# Recognition of precorrin-2 dehydrogenase by a minibinder

The target was precorrin-2 dehydrogenase from Bacillota, an enzyme of siroheme biosynthesis. Its site comprised an exposed strand, a neighbouring helix and loops that included a stretch near the N terminus.

Target sequence: MKTEKKLFPLYTDLTQKKAVVIGGGKIAARRIKSLLGFIGELVVIAPDVQPEIRELAKSGELVWKQKRYEREDLYDADLALAATDDRAVNEDIYSACKCLGILVNTASDQNKCDFHFPGIICYEGVVIGFNAAGRDHKKTRQMREKVEEFLNTPGGME

Starting binder, 75 residues: MRELVLVEEGGRYKIYRFNGIIYAYIKKDGEYFIIALMSEKYPYNPNKKYNSEEEIKEFERLEELLKKIIEVLLS

Predicted starting complex, target first:
């Protein structure tokens, strides 16, 4: 009998950790938003980035290195996101991270991820994480949005 | 000592406690969803026992919040 892969949800203290995001597109921007407020240091490596990433770099909330990926960019990372539009580059980043012992999320391949991004709500001092065990990102987002609407409705907790 | 403690079980959900985190596993529309709640006041610590009156009250608040969320999701 085949055993299905199981994911165990963890809360992790990232306040003293460095994340390196390789890629500057829409997927990178979404993941960056998920990490901001939790991660100690965030560096984005890409020749060009979405406007919201550019604004975050200007405000000092992350560091944007305007260049193409090089393996040395990973050397001091605690976790990495491979989110370029080039699958072969993303696989090279994954392989480098495995050799270096860096936790990696590969945006182009769910099977090459050491961790996943949950839906997140911060409400009255509680960090609430959501994940669909079937890895349906749309359903995870829909669930988060429904709960967030409830929590923001006056009298909803009554 | 760390262990996953079953807190409550309904027909379509189970609620567990694990080292200051409250978890729900929910079945909806043939799929399983995982919800986790952690208080920023008493964050996860694998070496800590959470047994003061203040900590217990906070975890009860999280459990009540989680039950409301489950009701919304299963409605």
């Amino acid at each position: 009998m085949k055993t299905e892969k199981k994911l165990f949800p963890l809360y992790t203290d990232l306040t003293q950790k460095k994340a390196v995001v390789i890629g500057g597109g829409k997927i990178a921007a979404r993941r960056i938003k998920s990490l901001l407020g939790f991660i100690g240091e965030l560096v984005v490596i890409a020749p060009d980035v979405q406007p919201e990433i550019r604004e975050l770099a200007k405000s000092g909330e992350l560091v944007w290195k305007q260049k193409r990926y090089e393996r040395e960019d990973l050397y001091d990372a605690d976790l990495a996101l491979a989110a370029t539009d080039d699958r072969a580059v993303n696989e090279d980043i994954y392989s480098a991270c495995k050799c270096l012992g860096i936790l990696v999320n590969t945006a182009s391949d769910q099977n090459k991820c050491d961790f996943h991004f949950p839906g997140i709500i911060c409400y009255e001092g509680v960090v609430i994480g959501f994940n669909a065990a079937g890895r349906d990102h749309k359903k995870t987002r829909q669930m988060r949005e429904k709960v967030e609407e409830f929590l923001n409705t006056p009298g909803g907790m009554e | 000592m760390r262990e996953l403690v079953l807190v409550e079980e309904g027909g379509r959900y189970k609620i567990y406690r694990f080292n200051g985190i409250i978890y729900a596993y929910i079945k909806k529309d043939g799929e399983y969803f995982i919800i986790a709640l952690m208080s920023e006041k008493y964050p996860y610590n694998p070496n800590k026992k959470y047994n003061s009156e203040e900590e217990i009250k906070e975890f009860e608040r999280l459990e009540e919040l989680l039950k409301k969320i489950i009701e919304v999701l299963l409605s």

All structures and binding effects described here were computed, and none is an experimental finding.

The binder's fourth strand paired with the target's backbone at V127, G129 and N131. Its helix lay against target V126, I128, M143, V147 and F150, while its second and third strands met target F8, P9 and Y11. Each candidate was made from the incumbent, the best design to that point, and replaced it only if predicted to bind better. Changed positions always refer to the binder.

## Candidate 1

The changes were Y to E at position 25, A to R at position 36 and E to W at position 40. The variant seemed, by prediction, to bind less strongly than the incumbent.

On the fourth strand, R36 reached target P9 and N131 but gave up the backbone hydrogen bond that alanine had made to target Y11. E25 lost a faint contact with target P9, while W40, in a loop, added one with target F38. The new contacts brought no net benefit, and no single change could be blamed.

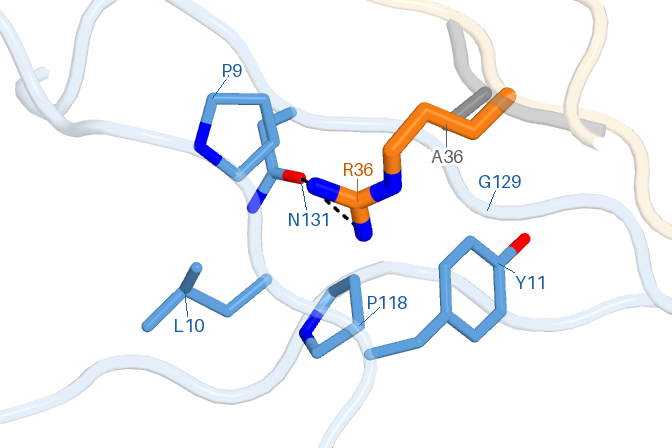
A to R at position 36 near target P9, Y11, G129 and N131, with the old side chain gray, the new one orange and target residues blue. In every panel, a dashed line is a polar contact in that particular model; a bond that most other predictions lack is treated as absent in the text.

## Candidate 2

This candidate carried F to V at position 33, A to V at position 36 and R to N at position 61. With these swapped in, predicted binding was much like the incumbent's.

The smaller V33 kept target M143 but no longer reached A132 or K139. In the binder's helix, N61 lost the hydrogen bond to the backbone of target E124, and L65 lost target Y123 and V126. V36 retained its backbone bonds and added target P9. Individual effects could not be separated.

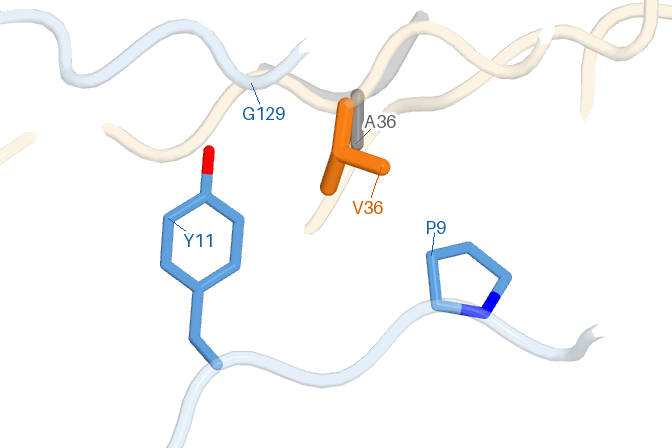
A to V at position 36, with target P9, Y11 and G129.

## Candidate 3

The sole change was Y to K at position 32. In the model, this looked like a better binder than the incumbent.

On the fourth strand, tyrosine had offered only a backbone bond to target A133. That bond was absent here, but lysine formed a salt bridge with target E4, suggesting that a long, positive side chain suited this acidic neighbour. K32 was carried forward.

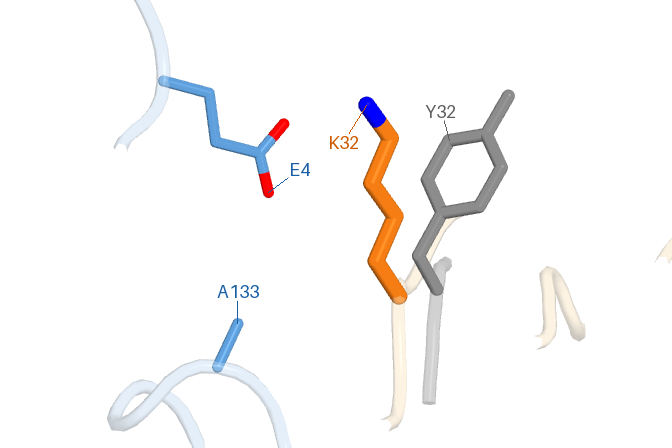
Y to K at position 32, with target E4 and A133.

## Candidate 4

The changes were F to E at position 18, Y to D at position 25 and M to S at position 38. This form was predicted to grip the target far less tightly.

No reliable bound arrangement emerged, so the new contacts were unknown. Previously F18 had rested on target F8, Y25 had hydrogen-bonded to the backbone of target L7, and M38 had met target Y11 and V127. Placing acids against a largely nonpolar loop was a plausible, unisolated cause.

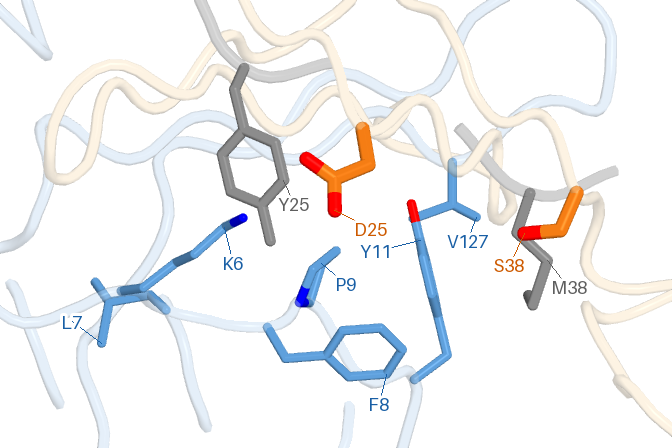
M to S at position 38 and Y to D at position 25, laid onto the earlier design's pose beside target L7, F8, P9, Y11 and V127.

## Candidate 5

Phenylalanine entered at several sites: Y to F at position 23, Y to F at position 44 and L to F at position 73. Computed binding was better than that of the incumbent.

On the third strand, F23 added target F8 to its contact with P9. In a loop, F44 settled against target Y11, which tyrosine had only grazed. Removing hydroxyls may have suited these nonpolar surfaces. In the helix, F73 kept target M143 but lost V147, while binder I69 gained target I128 and S75 gained a backbone bond to target K146. The changes were carried forward and shared the credit.

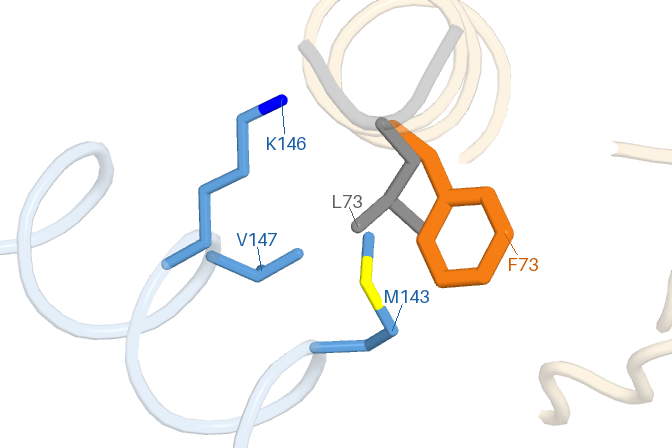
L to F at position 73, with target M143, K146 and V147.

## Candidate 6

The changes were V to L at position 7, M to S at position 38 and E to R at position 63. The modelled variant appeared to bind more strongly than the incumbent.

Positions 7 and 63 had no lasting contact with the target before or after. S38, on the fourth strand, preserved methionine's contact with target Y11 and backbone pairing with V127. Binder E40 lost target V127, and F44 lost target Y11. These contacts did not explain the gain, but all three changes were carried forward.

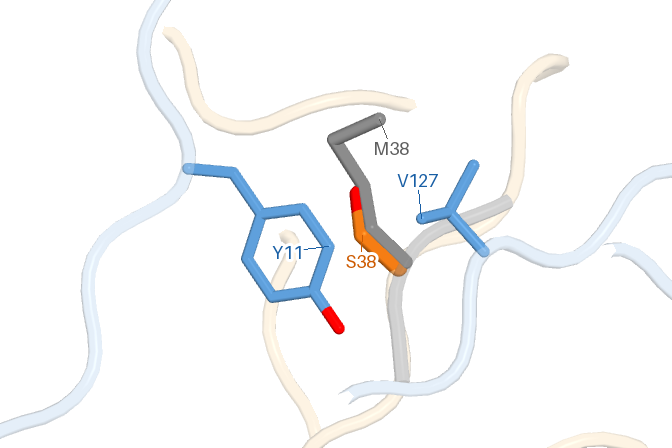
M to S at position 38, with target Y11 and V127.

## Candidate 7

The change was S to M at position 38. Swapping methionine back in left a weaker predicted binder.

Position 38 kept its partners and binder E40 regained target V127, but binder L37 lost a backbone hydrogen bond to target Y11, and S75 a hydrogen bond to target K146. This reversal isolated a benefit of serine, perhaps because a small side chain let the strand settle beside Y11.

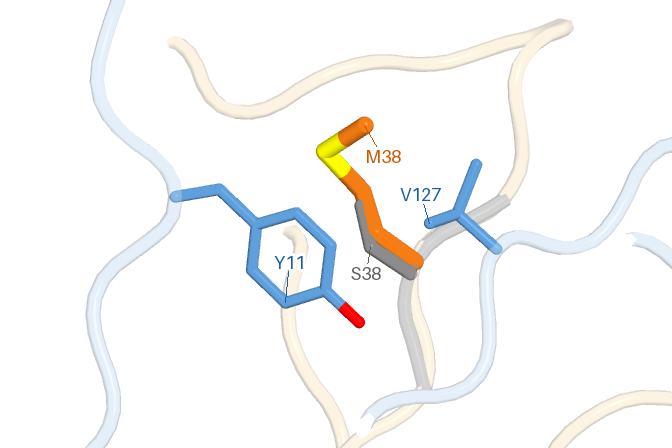
S to M at position 38, with target Y11 and V127.

## Candidate 8

The change was A to V at position 36. By prediction, this looked like a far worse binder than the incumbent.

Valine retained alanine's contacts with target P9, Y11 and G129, yet neighbouring L37 lost its backbone bond to Y11. A branched side chain may have crowded the strand. The same change had been tolerated among others in candidate 2, so its cost apparently depended on the surrounding sequence.

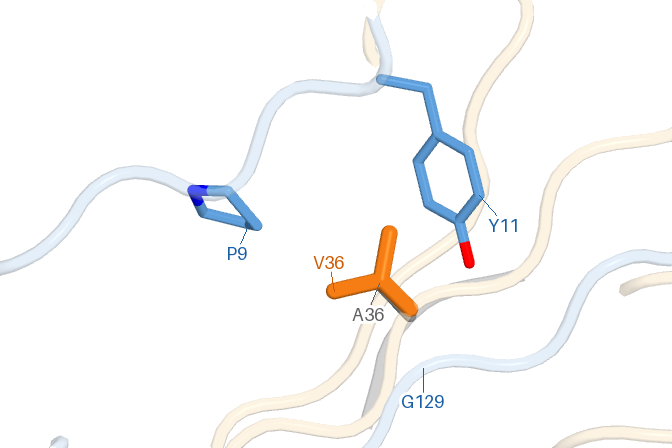
A to V at position 36, with target P9, Y11 and G129.

## Candidate 9

The changes were F to L at position 18, L to E at position 62 and L to F at position 65. This form's computed grip on the target was far looser.

L18 still met target F8. In the helix, E62 lost target V126, and F65 exchanged V126 for target I128 and L151. Binder L37, R61 and K68 also lost their links to target Y11, E124 and F150, respectively. Charge and added bulk beside a nonpolar patch may have unseated the helix.

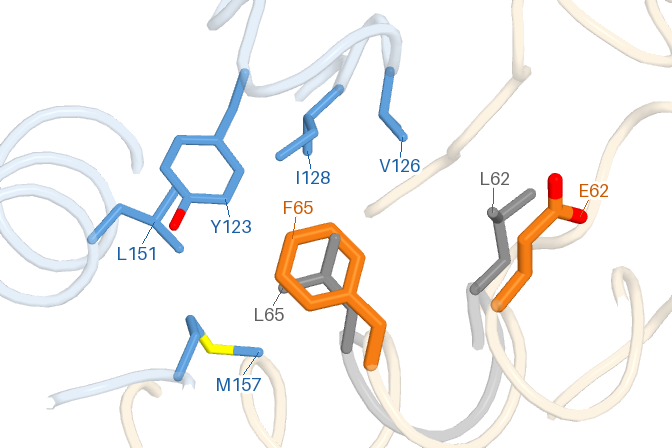
L to F at position 65 and L to E at position 62, with target Y123, V126, I128, L151 and M157.

## Candidate 10

This candidate carried E to Y at position 31, L to V at position 37 and E to T at position 40. Predicted binding was on par with that of the incumbent.

Y31 lay against target K139 without glutamate's salt bridge, but also without its repulsion from target D136. V37 preserved leucine's contacts with target Y11, V126 and I128. T40 kept the backbone pairing with target G125 and added a hydrogen bond there. The strand's main interactions survived.

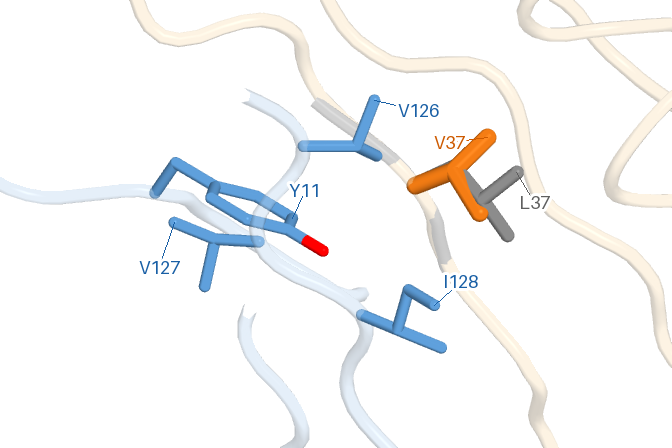
L to V at position 37, with target Y11, V126, V127 and I128.

## Candidate 11

The change was S to L at position 38. The variant seemed to bind less strongly than the incumbent in the model.

Like methionine, leucine kept target Y11 and V127 and restored binder E40's contact with V127, while L37 lost its backbone bond to Y11. The repetition suggested that small size mattered more here than hydrophobic surface.

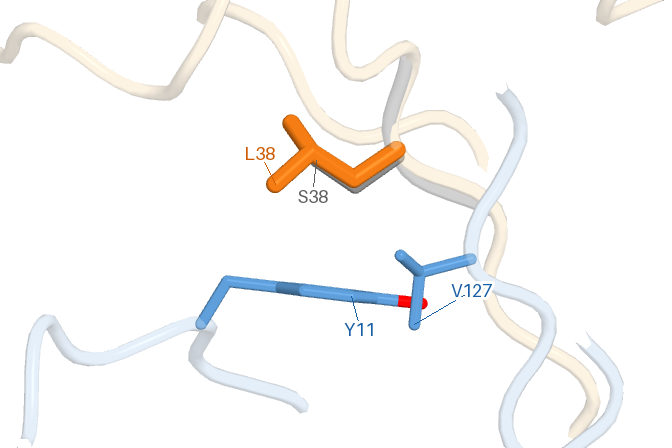
S to L at position 38, with target Y11 and V127.

## Candidate 12

The change was E to A at position 64. With alanine swapped in, the binder was expected to bind about like the incumbent.

Neither side chain at this helix position engaged the target consistently, so there was probably little to lose.

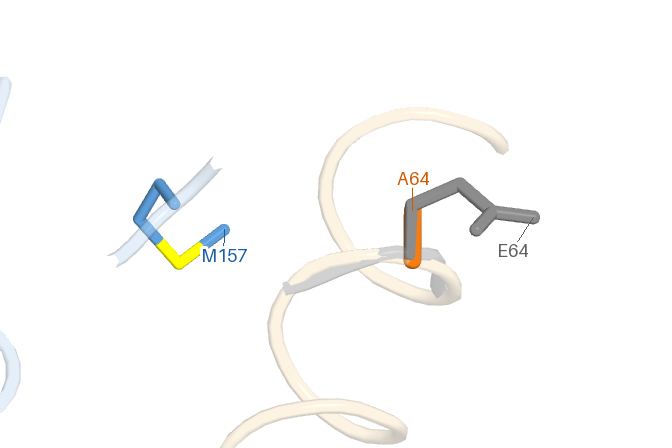
E to A at position 64, with target M157.

## Candidate 13

The changes were I to F at position 21, L to Y at position 37 and S to M at position 38. The prediction made this look like a far worse binder.

The complex could not be modelled reliably. In the incumbent, I21 had touched target L10 and Y11, and L37 had fitted against target V126 and I128. Aromatic rings may have overfilled these spaces, compounding the known cost of methionine.

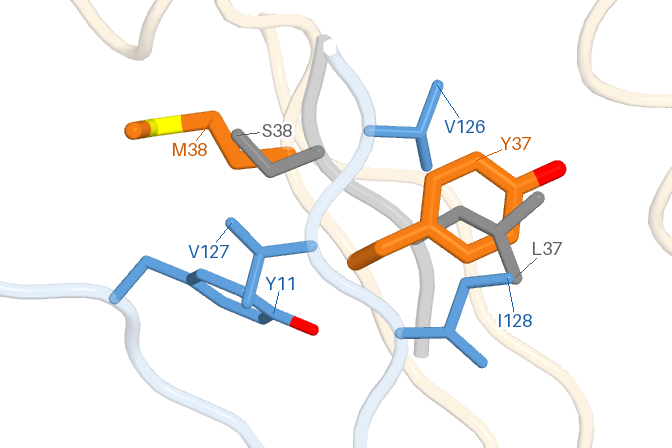
L to Y at position 37 and S to M at position 38, with target Y11, V126, V127 and I128.

## Candidate 14

The changes were Y to F at position 25, S to M at position 38 and F to L at position 73. This form was computed to grip less tightly than the incumbent.

Lacking a hydroxyl, F25 lost the hydrogen bond to target L7's backbone, along with contact with target K6. M38 kept serine's partners. L73 regained target V147, but binder L4, I21 and S75 lost links to target F8, L10 and K146, respectively. Methionine alone had already been unfavourable, leaving the other changes' effects uncertain.

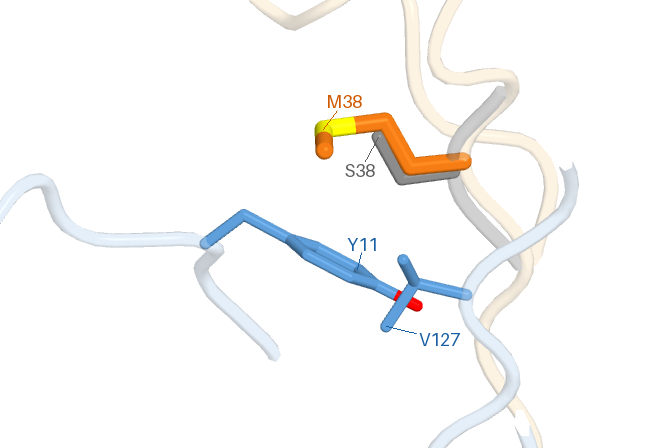
S to M at position 38, with target Y11 and V127.

## Candidate 15

The change was E to A at position 31. Modelled binding was on par with the incumbent's.

Alanine only brushed target K139, which binder F33 now contacted. The salt bridge vanished together with the repulsion from target D136, and the two may have roughly cancelled.

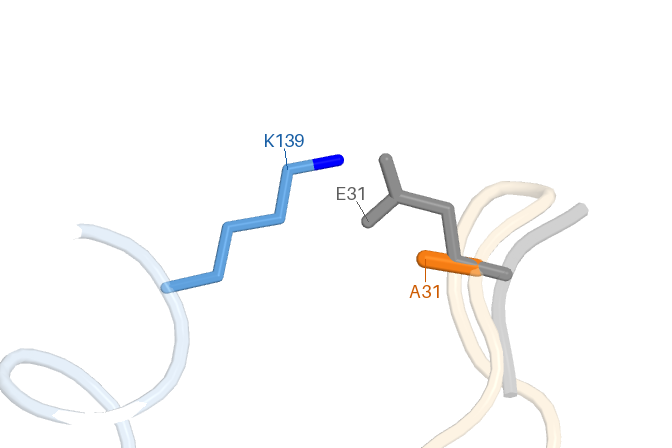
E to A at position 31, with target K139.

## Candidate 16

The changes were F to I at position 23, E to D at position 40 and V to E at position 72. It seemed from the prediction that this variant bound less strongly than the incumbent.

I23 retained target F8 and P9, and D40 retained target G125. In the helix, E72 kept target F150 and its backbone bond to K146, but lost valine's packing against that lysine and formed no salt bridge. Binder S75 also lost a hydrogen bond to K146. This surface may have preferred a nonpolar partner, although the change was not isolated.

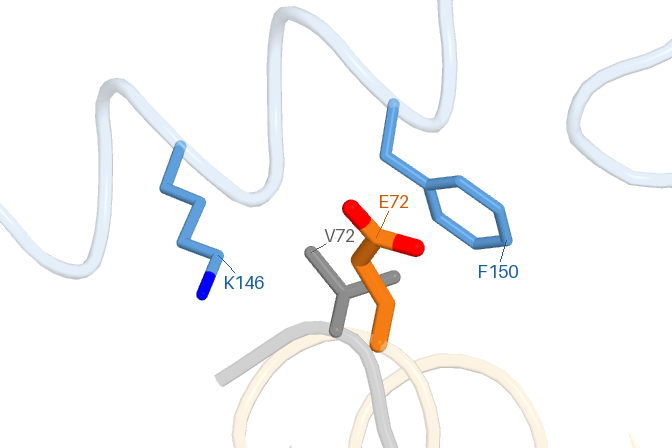
V to E at position 72, with target K146 and F150.

## Candidate 17

The changes were F to M at position 18, I to L at position 21 and E to P at position 31. Swapping these in gave a weaker predicted binder.

M18 kept target F8, L21 exchanged target L10 for P9, and P31 lost the salt bridge to target K139. Binder E40 and F44 gained contacts, but L37 and S75 lost backbone bonds to target Y11 and K146. Since alanine had been tolerated at position 31, the missing salt bridge was an unlikely explanation by itself.

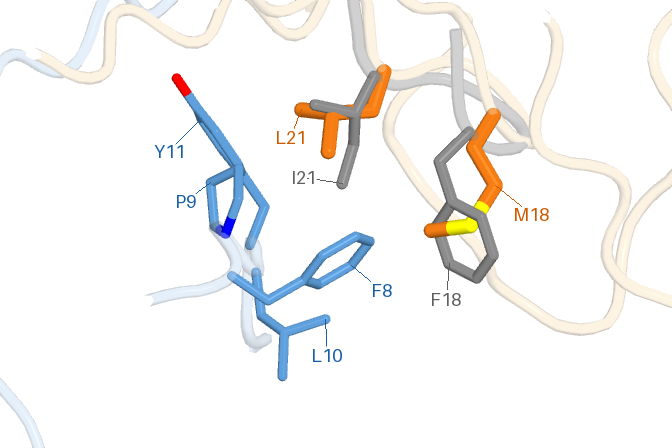
I to L at position 21 and F to M at position 18, with target F8, P9, L10 and Y11.

## The resulting design

Candidate 6 was the best overall, predicted to bind far better than the starting design through a confidently modelled interface. It differed from the start by L7, F23, K32, S38, F44, R63 and F73.

Final binder: MRELVLLEEGGRYKIYRFNGIIFAYIKKDGEKFIIALSSEKYPFNPNKKYNSEEEIKEFERLRELLKKIIEVFLS

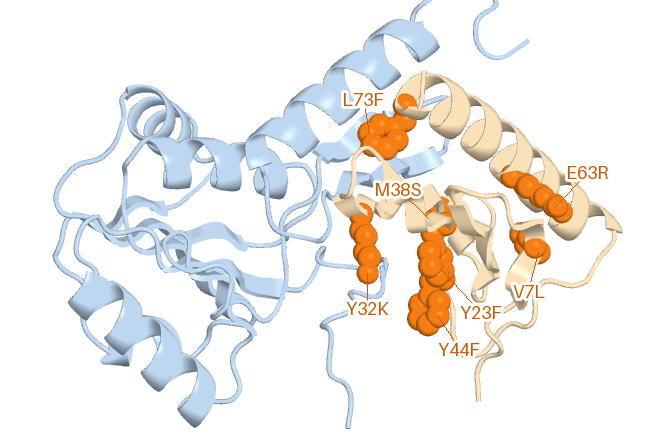
The final complex, with the target pale blue, the binder pale orange and side chains differing from the start as orange spheres.

## What the target wanted

The predictions favoured a binder strand paired along target G125 to A133, with small residues beside target Y11: alanine at position 36 and serine at 38. Enlarging either alone weakened predicted binding and cost the backbone bond from binder L37 to Y11. Lysine at position 32, facing target E4, was also favoured on its own.

Evidence from combined changes favoured nonpolar flanks. Binder F18, I21 and F23 covered target F8 to Y11, with the Y25 hydroxyl bonding to target L7. An aliphatic residue at 37, together with L62, L65, I69, V72 and F73, covered the surface from target V126 and I128 to M143 and F150. Positions 31 and 64 tolerated alanine.

The predictions argued against bulk at positions 36 and 38 and, less directly, against aromatic rings at 21, 37 and 65 or acids at 18, 25, 62 and 72.